The target was the crossover junction endodeoxyribonuclease RusA from Lactococcus phage r1t: MKFEFEFELDKMPTTQQQKGIKKVKGKLQFYDRRGTNNYSLKAQLMKNKPKECFEKNVPLKLSVTFFYAIKQKKRWWQWKTSRPDLDNLMKNLQDYMTKLRYYSDDSQIVWLEAKKVNDEKNRIEIEITEV

The starting binder was an antibody Fv: VH: QVQLVQSGAEVKKPGSSVKVSCKASGGTFSKLILHWVRQAPGQGLEWMGEIDPEYGTIDYNQRFKGRVTITADESTSTAYMELSSLRSEDTAVYYCARFHNTREGSYIDIWGQGTLVTVSS VL: DIVMTQTPLSLSVTPGQPASISCRSSQSLLTPYGRTNLHWYLQKPGQSPQLLIYEISNRFSGVPDRFSGSGSGTDFTLKISRVEAEDVGVYYCMQNWGNPWTFGQGTKLEIK

Predicted starting complex, target first:
Amino acid sequence: MKFEFEFELDKMPTTQQQKGIKKVKGKLQFYDRRGTNNYSLKAQLMKNKPKECFEKNVPLKLSVTFFYAIKQKKRWWQWKTSRPDLDNLMKNLQDYMTKLRYYSDDSQIVWLEAKKVNDEKNRIEIEITEV
Amino acid sequence: QVQLVQSGAEVKKPGSSVKVSCKASGGTFSKLILHWVRQAPGQGLEWMGEIDPEYGTIDYNQRFKGRVTITADESTSTAYMELSSLRSEDTAVYYCARFHNTREGSYIDIWGQGTLVTVSS
Amino acid sequence: DIVMTQTPLSLSVTPGQPASISCRSSQSLLTPYGRTNLHWYLQKPGQSPQLLIYEISNRFSGVPDRFSGSGSGTDFTLKISRVEAEDVGVYYCMQNWGNPWTFGQGTKLEIK
Repeated sequence: MKFEFEFELDKMPTTQQQKGIKKVKGKLQFYDRRGTNNYSLKAQLMKNKPKECFEKNVPLKLSVTFFYAIKQKKRWWQWKTSRPDLDNLMKNLQDYMTKLRYYSDDSQIVWLEAKKVNDEKNRIEIEITEV
Repeated sequence: QVQLVQSGAEVKKPGSSVKVSCKASGGTFSKLILHWVRQAPGQGLEWMGEIDPEYGTIDYNQRFKGRVTITADESTSTAYMELSSLRSEDTAVYYCARFHNTREGSYIDIWGQGTLVTVSS
Repeated sequence: DIVMTQTPLSLSVTPGQPASISCRSSQSLLTPYGRTNLHWYLQKPGQSPQLLIYEISNRFSGVPDRFSGSGSGTDFTLKISRVEAEDVGVYYCMQNWGNPWTFGQGTKLEIK
């Protein structure tokens, strides 16, 4: 069984935690900028979740490509060698996928592939397959 | 079919500037990604920079940053490369070239005829 | 900068005999989807460079099939199966993987 999908984002997720400051009822409050950056990612993952779930204990391969928009056309479809770090992006993505029950248990992922690529648009491609 | 025709040879004194033109025909100019490459006498090829008129982006080889300016004029379908503070080492043939960039292939495929710039006192 | 190293820098070949030119990059030129940003150009005497081979092994339109390219990772080879008089010139490998784009030093091919 295999699920493939992709979606666009206005902003790509980042794993850098930064505390912002805002006023609420005339008082300063700190807020977690990471949560703001991930809002549309969560929505897209909820929208694209397949109806069928993989069986419990089935070994899975997860393949993800993060596409970052860049104006320089000569860089399109080339490796993105700048921040953010790929491992941090995957940790954030997998945390959401686990919470949204894309699979029964994240330990089912026995094969993980991830790529970071320059592109015309901000988008993420995801493939989940039974090994 | 795209053609690139460059301006004629120039003789310049040290410390001056030169502006080489590259007129494109046979395509939509804004869609042409144009590169500049030079070749000193008896030597190899050296990439200088590029311009993408559609996105308004310009990129330079850091070796020439501060001395090279690349521009484009869509109304005349012409790209320009200006090199300032000329030295004798800048004596070279200057080429403009078209970069083809698709998912199926990414390469320079069309070259202008070259413009000889001689820097001498 | 990605350094492109060609060997030999000069080559003298009897007509009809094969020729082989090596190019090494200082790092991998592999891009997403299995493509490699390594190209070969020929500059004939008094002419502009012309594209021969793009992305390791793809012959550009109009290039004779006696030209072939191979390699992977950081090691690449251009071969001419039977050298002809019109093949005289300087051969360059080139990478467009990183900024700046860089060429090899060139290999001058001459007929004995």

HC and LC mark the binder's heavy and light chains, numbered sequentially along each; residues without a prefix belong to the target. The site combined a basic stretch (Lys71, Gln72 and the helical Lys73, Lys74 and Arg75), a tryptophan-rich loop (Trp76 to Trp79), and strands carrying Thr65, Phe67, Lys115, Val117, Asp119 and Arg123. Nothing was measured: all structures and outcomes here were computed.

## Trial 1: LC P32G

With LC P32G, the binder was predicted to bind about as tightly as the starting parent sequence, which stayed. LC Pro32 had rested against Trp77, Gln78, Trp79 and Val117, whereas glycine only grazed that patch. The contacts did not explain why losing this packing cost so little.

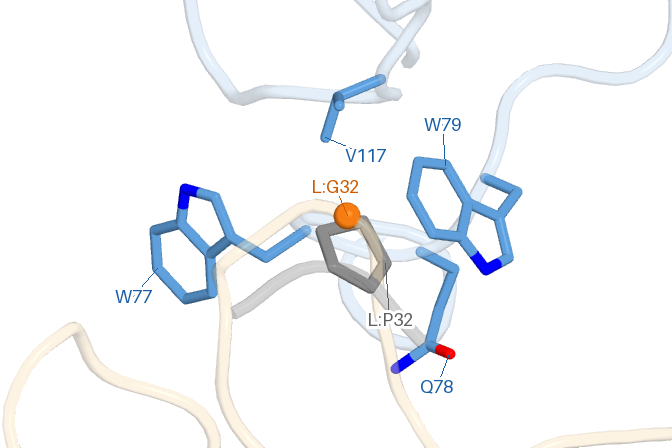
LC P32G beside Trp77, Gln78, Trp79 and Val117, with the old side chain gray, the new one orange and target residues blue. Only one of the repeated predictions is pictured each time, with dashes for its possible hydrogen bonds; the discussion ignores those that don't recur across predictions.

## Trial 2: HC D59E

The change HC D59E left the modelled hold neither tighter nor looser, and was dropped. Glutamate preserved the salt bridge to Lys74 and also reached Arg75, suggesting that either acid suited this basic spot.

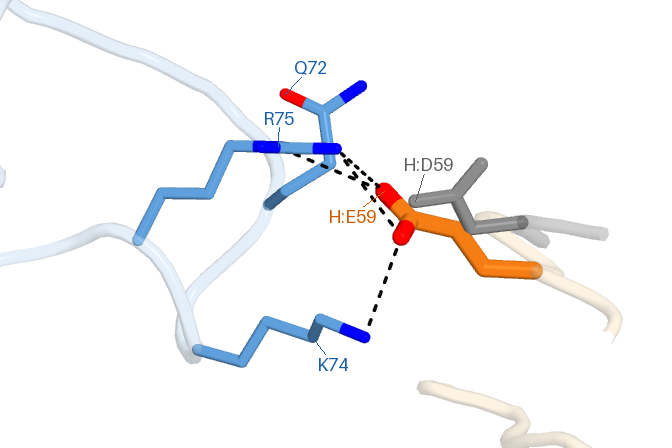
HC D59E with Gln72, Lys74 and Arg75.

## Trial 3: LC Y33F and LC N99D

The binder bearing LC Y33F and LC N99D far outperformed the parent sequence in the prediction, and both changes were kept. LC Tyr33 had leaned on Phe67; without the hydroxyl, the ring also met Thr65 and Val117. LC Asn99 had hardly reached Lys74, while aspartate formed salt bridges with Lys74 and Arg75. Broader nonpolar packing and charge pairing were both plausible causes, but neither change was tested alone.

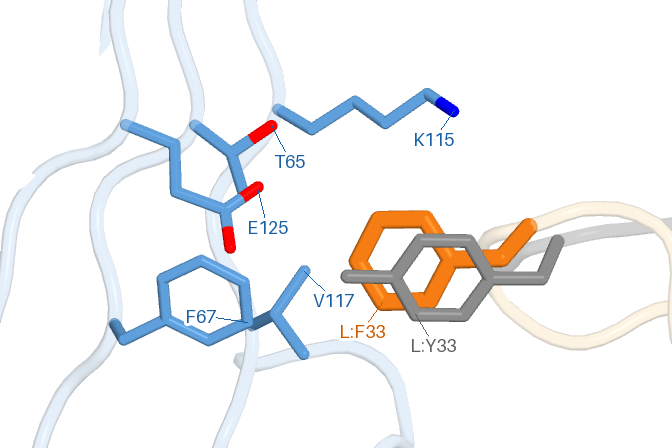
LC Y33F with Thr65, Phe67, Lys115, Val117 and Glu125.

## Trial 4: HC P53I

With HC P53I, predicted binding was slightly tighter, and the change was carried forward. Neither residue made a lasting target contact. However, neighboring HC Asp52 gained a salt bridge to Lys73 and a hydrogen bond to its backbone, and HC Glu50 hydrogen-bonded to Gln72. Removing the rigid proline may have let CDR-H2 settle differently.

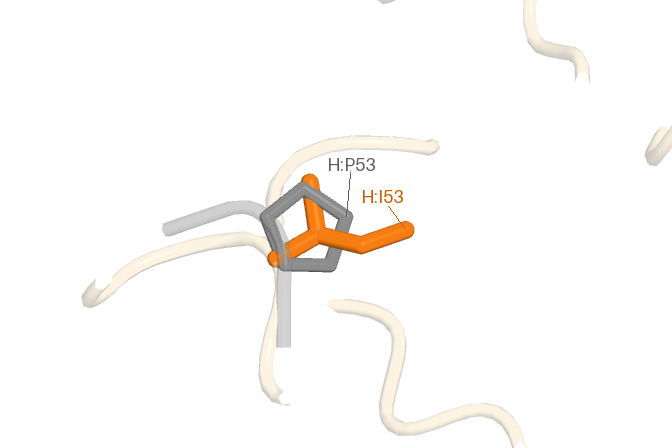
HC P53I, with no target residue near enough to draw.

## Trial 5: HC I33A

HC I33A had little effect on the computed hold and was not kept. Isoleucine had lain against Lys73, which the shorter alanine scarcely reached. A new hydrogen bond from the HC Lys31 backbone to Lys73 may have compensated.

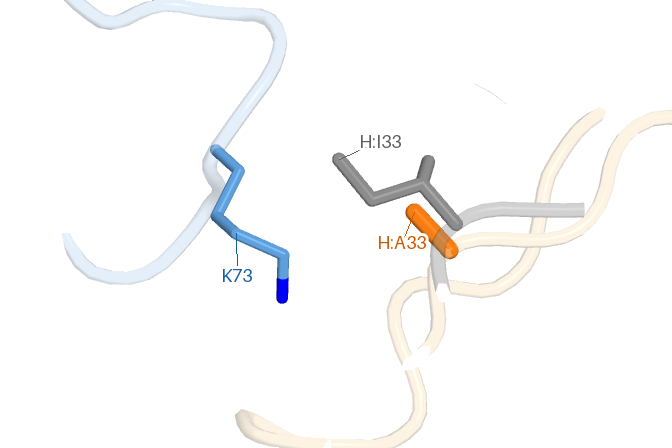
HC I33A beside Lys73.

## Trial 6: HC E50Y

The binder bearing HC E50Y was predicted to fall far short of the parent sequence, which stayed. Glutamate had supplied a hydrogen bond to Gln72 and a salt bridge to Lys74; tyrosine retained only packing against Lys74. HC Asp52 also lost its Lys73 contacts, so a bulky, neutral ring probably disrupted the wider polar network.

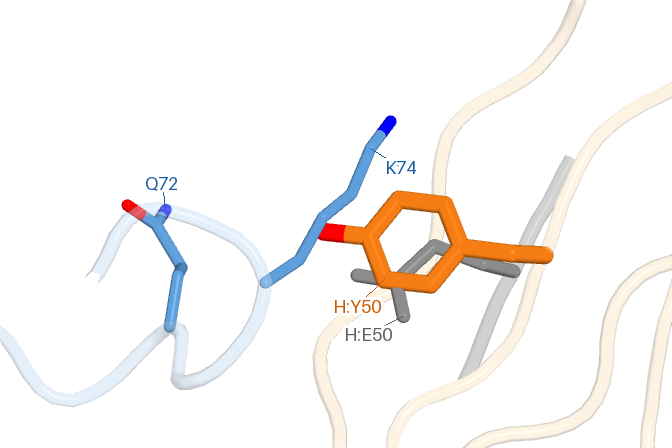
HC E50Y with Gln72 and Lys74.

## Trial 7: HC N101G and LC P32S

With HC N101G and LC P32S, the binder was expected to bind less tightly, and neither was kept. Glycine gave up HC Asn101's hydrogen bond to the Lys73 backbone and most of its contact with Trp77. Serine traded proline's packing against Trp77 and Gln78 for a hydrogen bond to the Trp77 backbone. This trial alone could not apportion the loss.

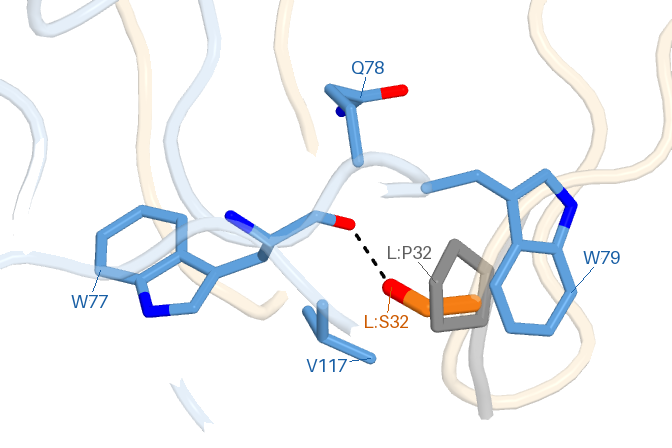
LC P32S with Trp77, Gln78, Trp79 and Val117.

## Trial 8: LC P32S

LC P32S alone loosened the modelled hold and was dropped. Serine made the same trade, so it could hurt without HC N101G. Since glycine had been tolerated here, lost packing was an incomplete explanation; placing a polar hydroxyl against a largely nonpolar patch may have been the cost.

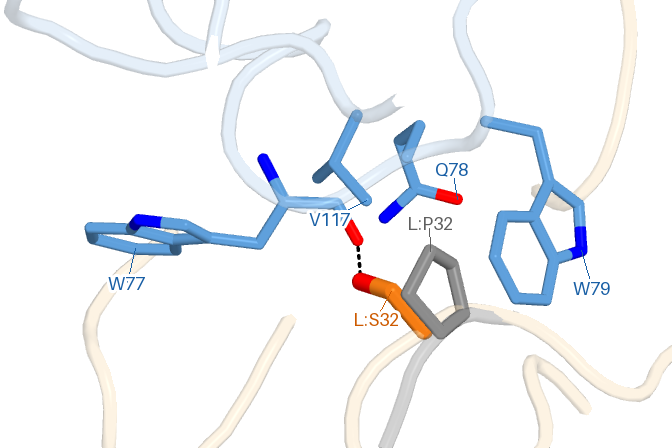
LC P32S on its own, beside Trp77, Gln78, Trp79 and Val117.

## Trial 9: HC D59H and HC N101F

The binder bearing HC D59H and HC N101F greatly underperformed the parent sequence in the prediction and was set aside. Histidine still hydrogen-bonded to Gln72 but lacked aspartate's salt bridges to Lys74 and Arg75. Phenylalanine touched Lys73, Lys74, Trp76 and Trp77 but could not make asparagine's hydrogen bond, and HC Asp52 let go of Lys73. Together, the polar losses apparently outweighed the added packing.

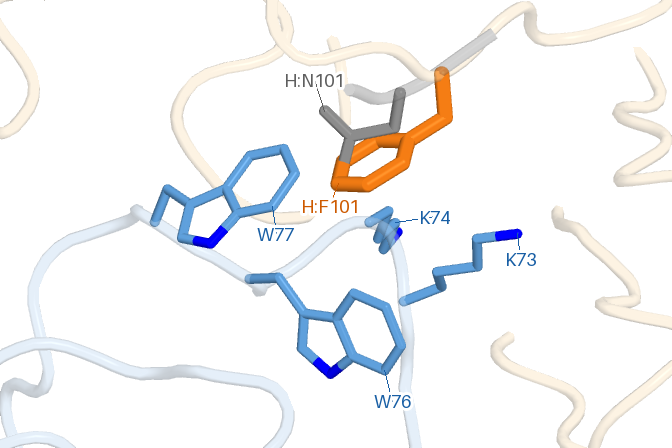
HC N101F with Lys73, Lys74, Trp76 and Trp77.

## Trial 10: HC F99Y

With HC F99Y, predicted binding was about as tight as before, and the parent sequence stayed. Both rings sat against Lys74, and the added hydroxyl found no partner on the target.

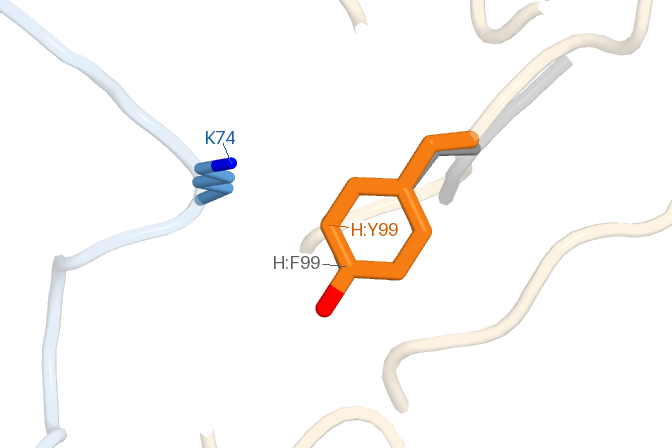
HC F99Y beside Lys74.

## Trial 11: HC T57D and LC D99E

HC T57D and LC D99E together made the computed hold much looser and were discarded. HC Asp57 stayed against Gln72 but lost threonine's hydrogen bond to the Lys71 backbone. LC Glu99 paired with Lys74 but no longer Arg75, and HC Glu50 and HC Asp52 each lost a hydrogen bond. Either change could have been responsible; placement seemed to matter more than extra negative charge.

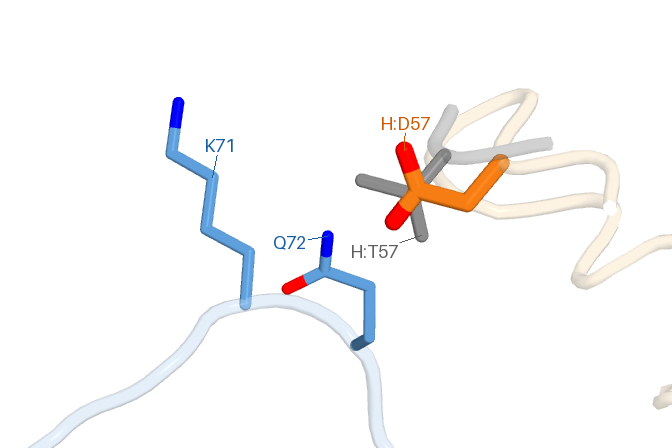
HC T57D with Lys71 and Gln72.

## Trial 12: HC R103A and LC P32L

The binder bearing HC R103A and LC P32L was predicted to do far worse than the parent sequence, which stayed. Alanine removed a positive charge near Arg123, but also most of HC Arg103's packing against Trp77. Leucine touched the same residues as proline, yet the LC Leu30 backbone lost its hydrogen bond to Trp79. Uncovering Trp77, shifting CDR-L1, or both could have explained the drop.

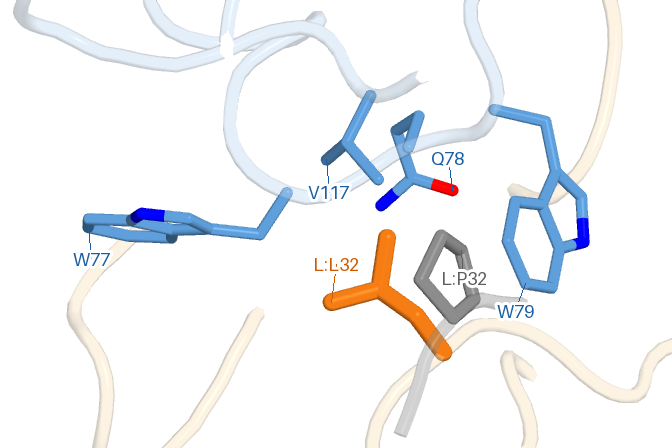
LC P32L with Trp77, Gln78, Trp79 and Val117.

## Trial 13: LC N37L

With LC N37L, the binder was predicted to bind slightly more tightly, and the change was kept. Leucine gave up asparagine's hydrogen bond to Gln78, while the LC Pro32 backbone gained one to Lys115. A small loop adjustment may have helped, though the contacts offered no clear explanation.

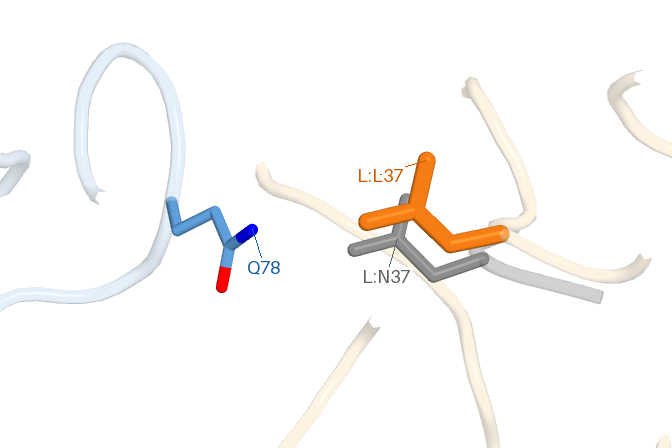
LC N37L beside Gln78.

## Trial 14: HC D59Y and HC T102I

HC D59Y and HC T102I loosened the modelled hold and were dropped. Tyrosine still contacted Gln72 and Lys74, but the salt bridges to Lys74 and Arg75 disappeared. HC position 102 only brushed Trp77 with either residue. The missing acid was thus the likelier cause, consistent with the glutamate and histidine trials, though it was never isolated.

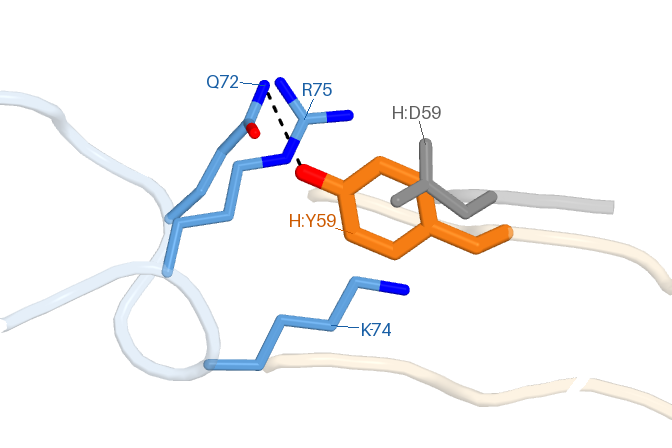
HC D59Y with Gln72, Lys74 and Arg75.

## The resulting design and the target's preferences

The best design carried HC P53I, LC Y33F, LC N37L and LC N99D: VH: QVQLVQSGAEVKKPGSSVKVSCKASGGTFSKLILHWVRQAPGQGLEWMGEIDIEYGTIDYNQRFKGRVTITADESTSTAYMELSSLRSEDTAVYYCARFHNTREGSYIDIWGQGTLVTVSS VL: DIVMTQTPLSLSVTPGQPASISCRSSQSLLTPFGRTLLHWYLQKPGQSPQLLIYEISNRFSGVPDRFSGSGSGTDFTLKISRVEAEDVGVYYCMQNWGDPWTFGQGTKLEIK

It was predicted to be far better than the start, with moderate confidence in the modelled interface.

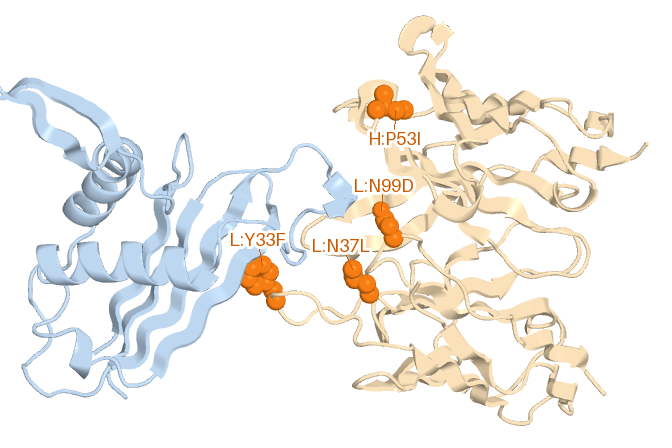
The whole final complex, with the target pale blue, the binder pale orange and side chains that differ from the start as orange spheres.

The predictions favored well-placed acids around the basic helix: HC Asp52 and HC Glu54 at Lys73, HC Glu50 at Lys74, and HC Asp59 (or glutamate) and LC Asp99 spanning Lys74 and Arg75. On the tryptophan loop and strands, the favored design used nonpolar packing from LC Pro32, LC Phe33 and LC Trp97, with HC Asn101 and HC Arg103 covering Trp77. HC Ile53 and LC Leu37 brought small, probably indirect gains, while HC Ala33, HC Tyr99 and LC Gly32 were tolerated.

The clearest things to avoid were tyrosine at HC position 50 and serine at LC position 32. Less directly, the paired changes argued against removing the acid at HC position 59, or adding bulk or charge at the expense of existing salt bridges and backbone hydrogen bonds.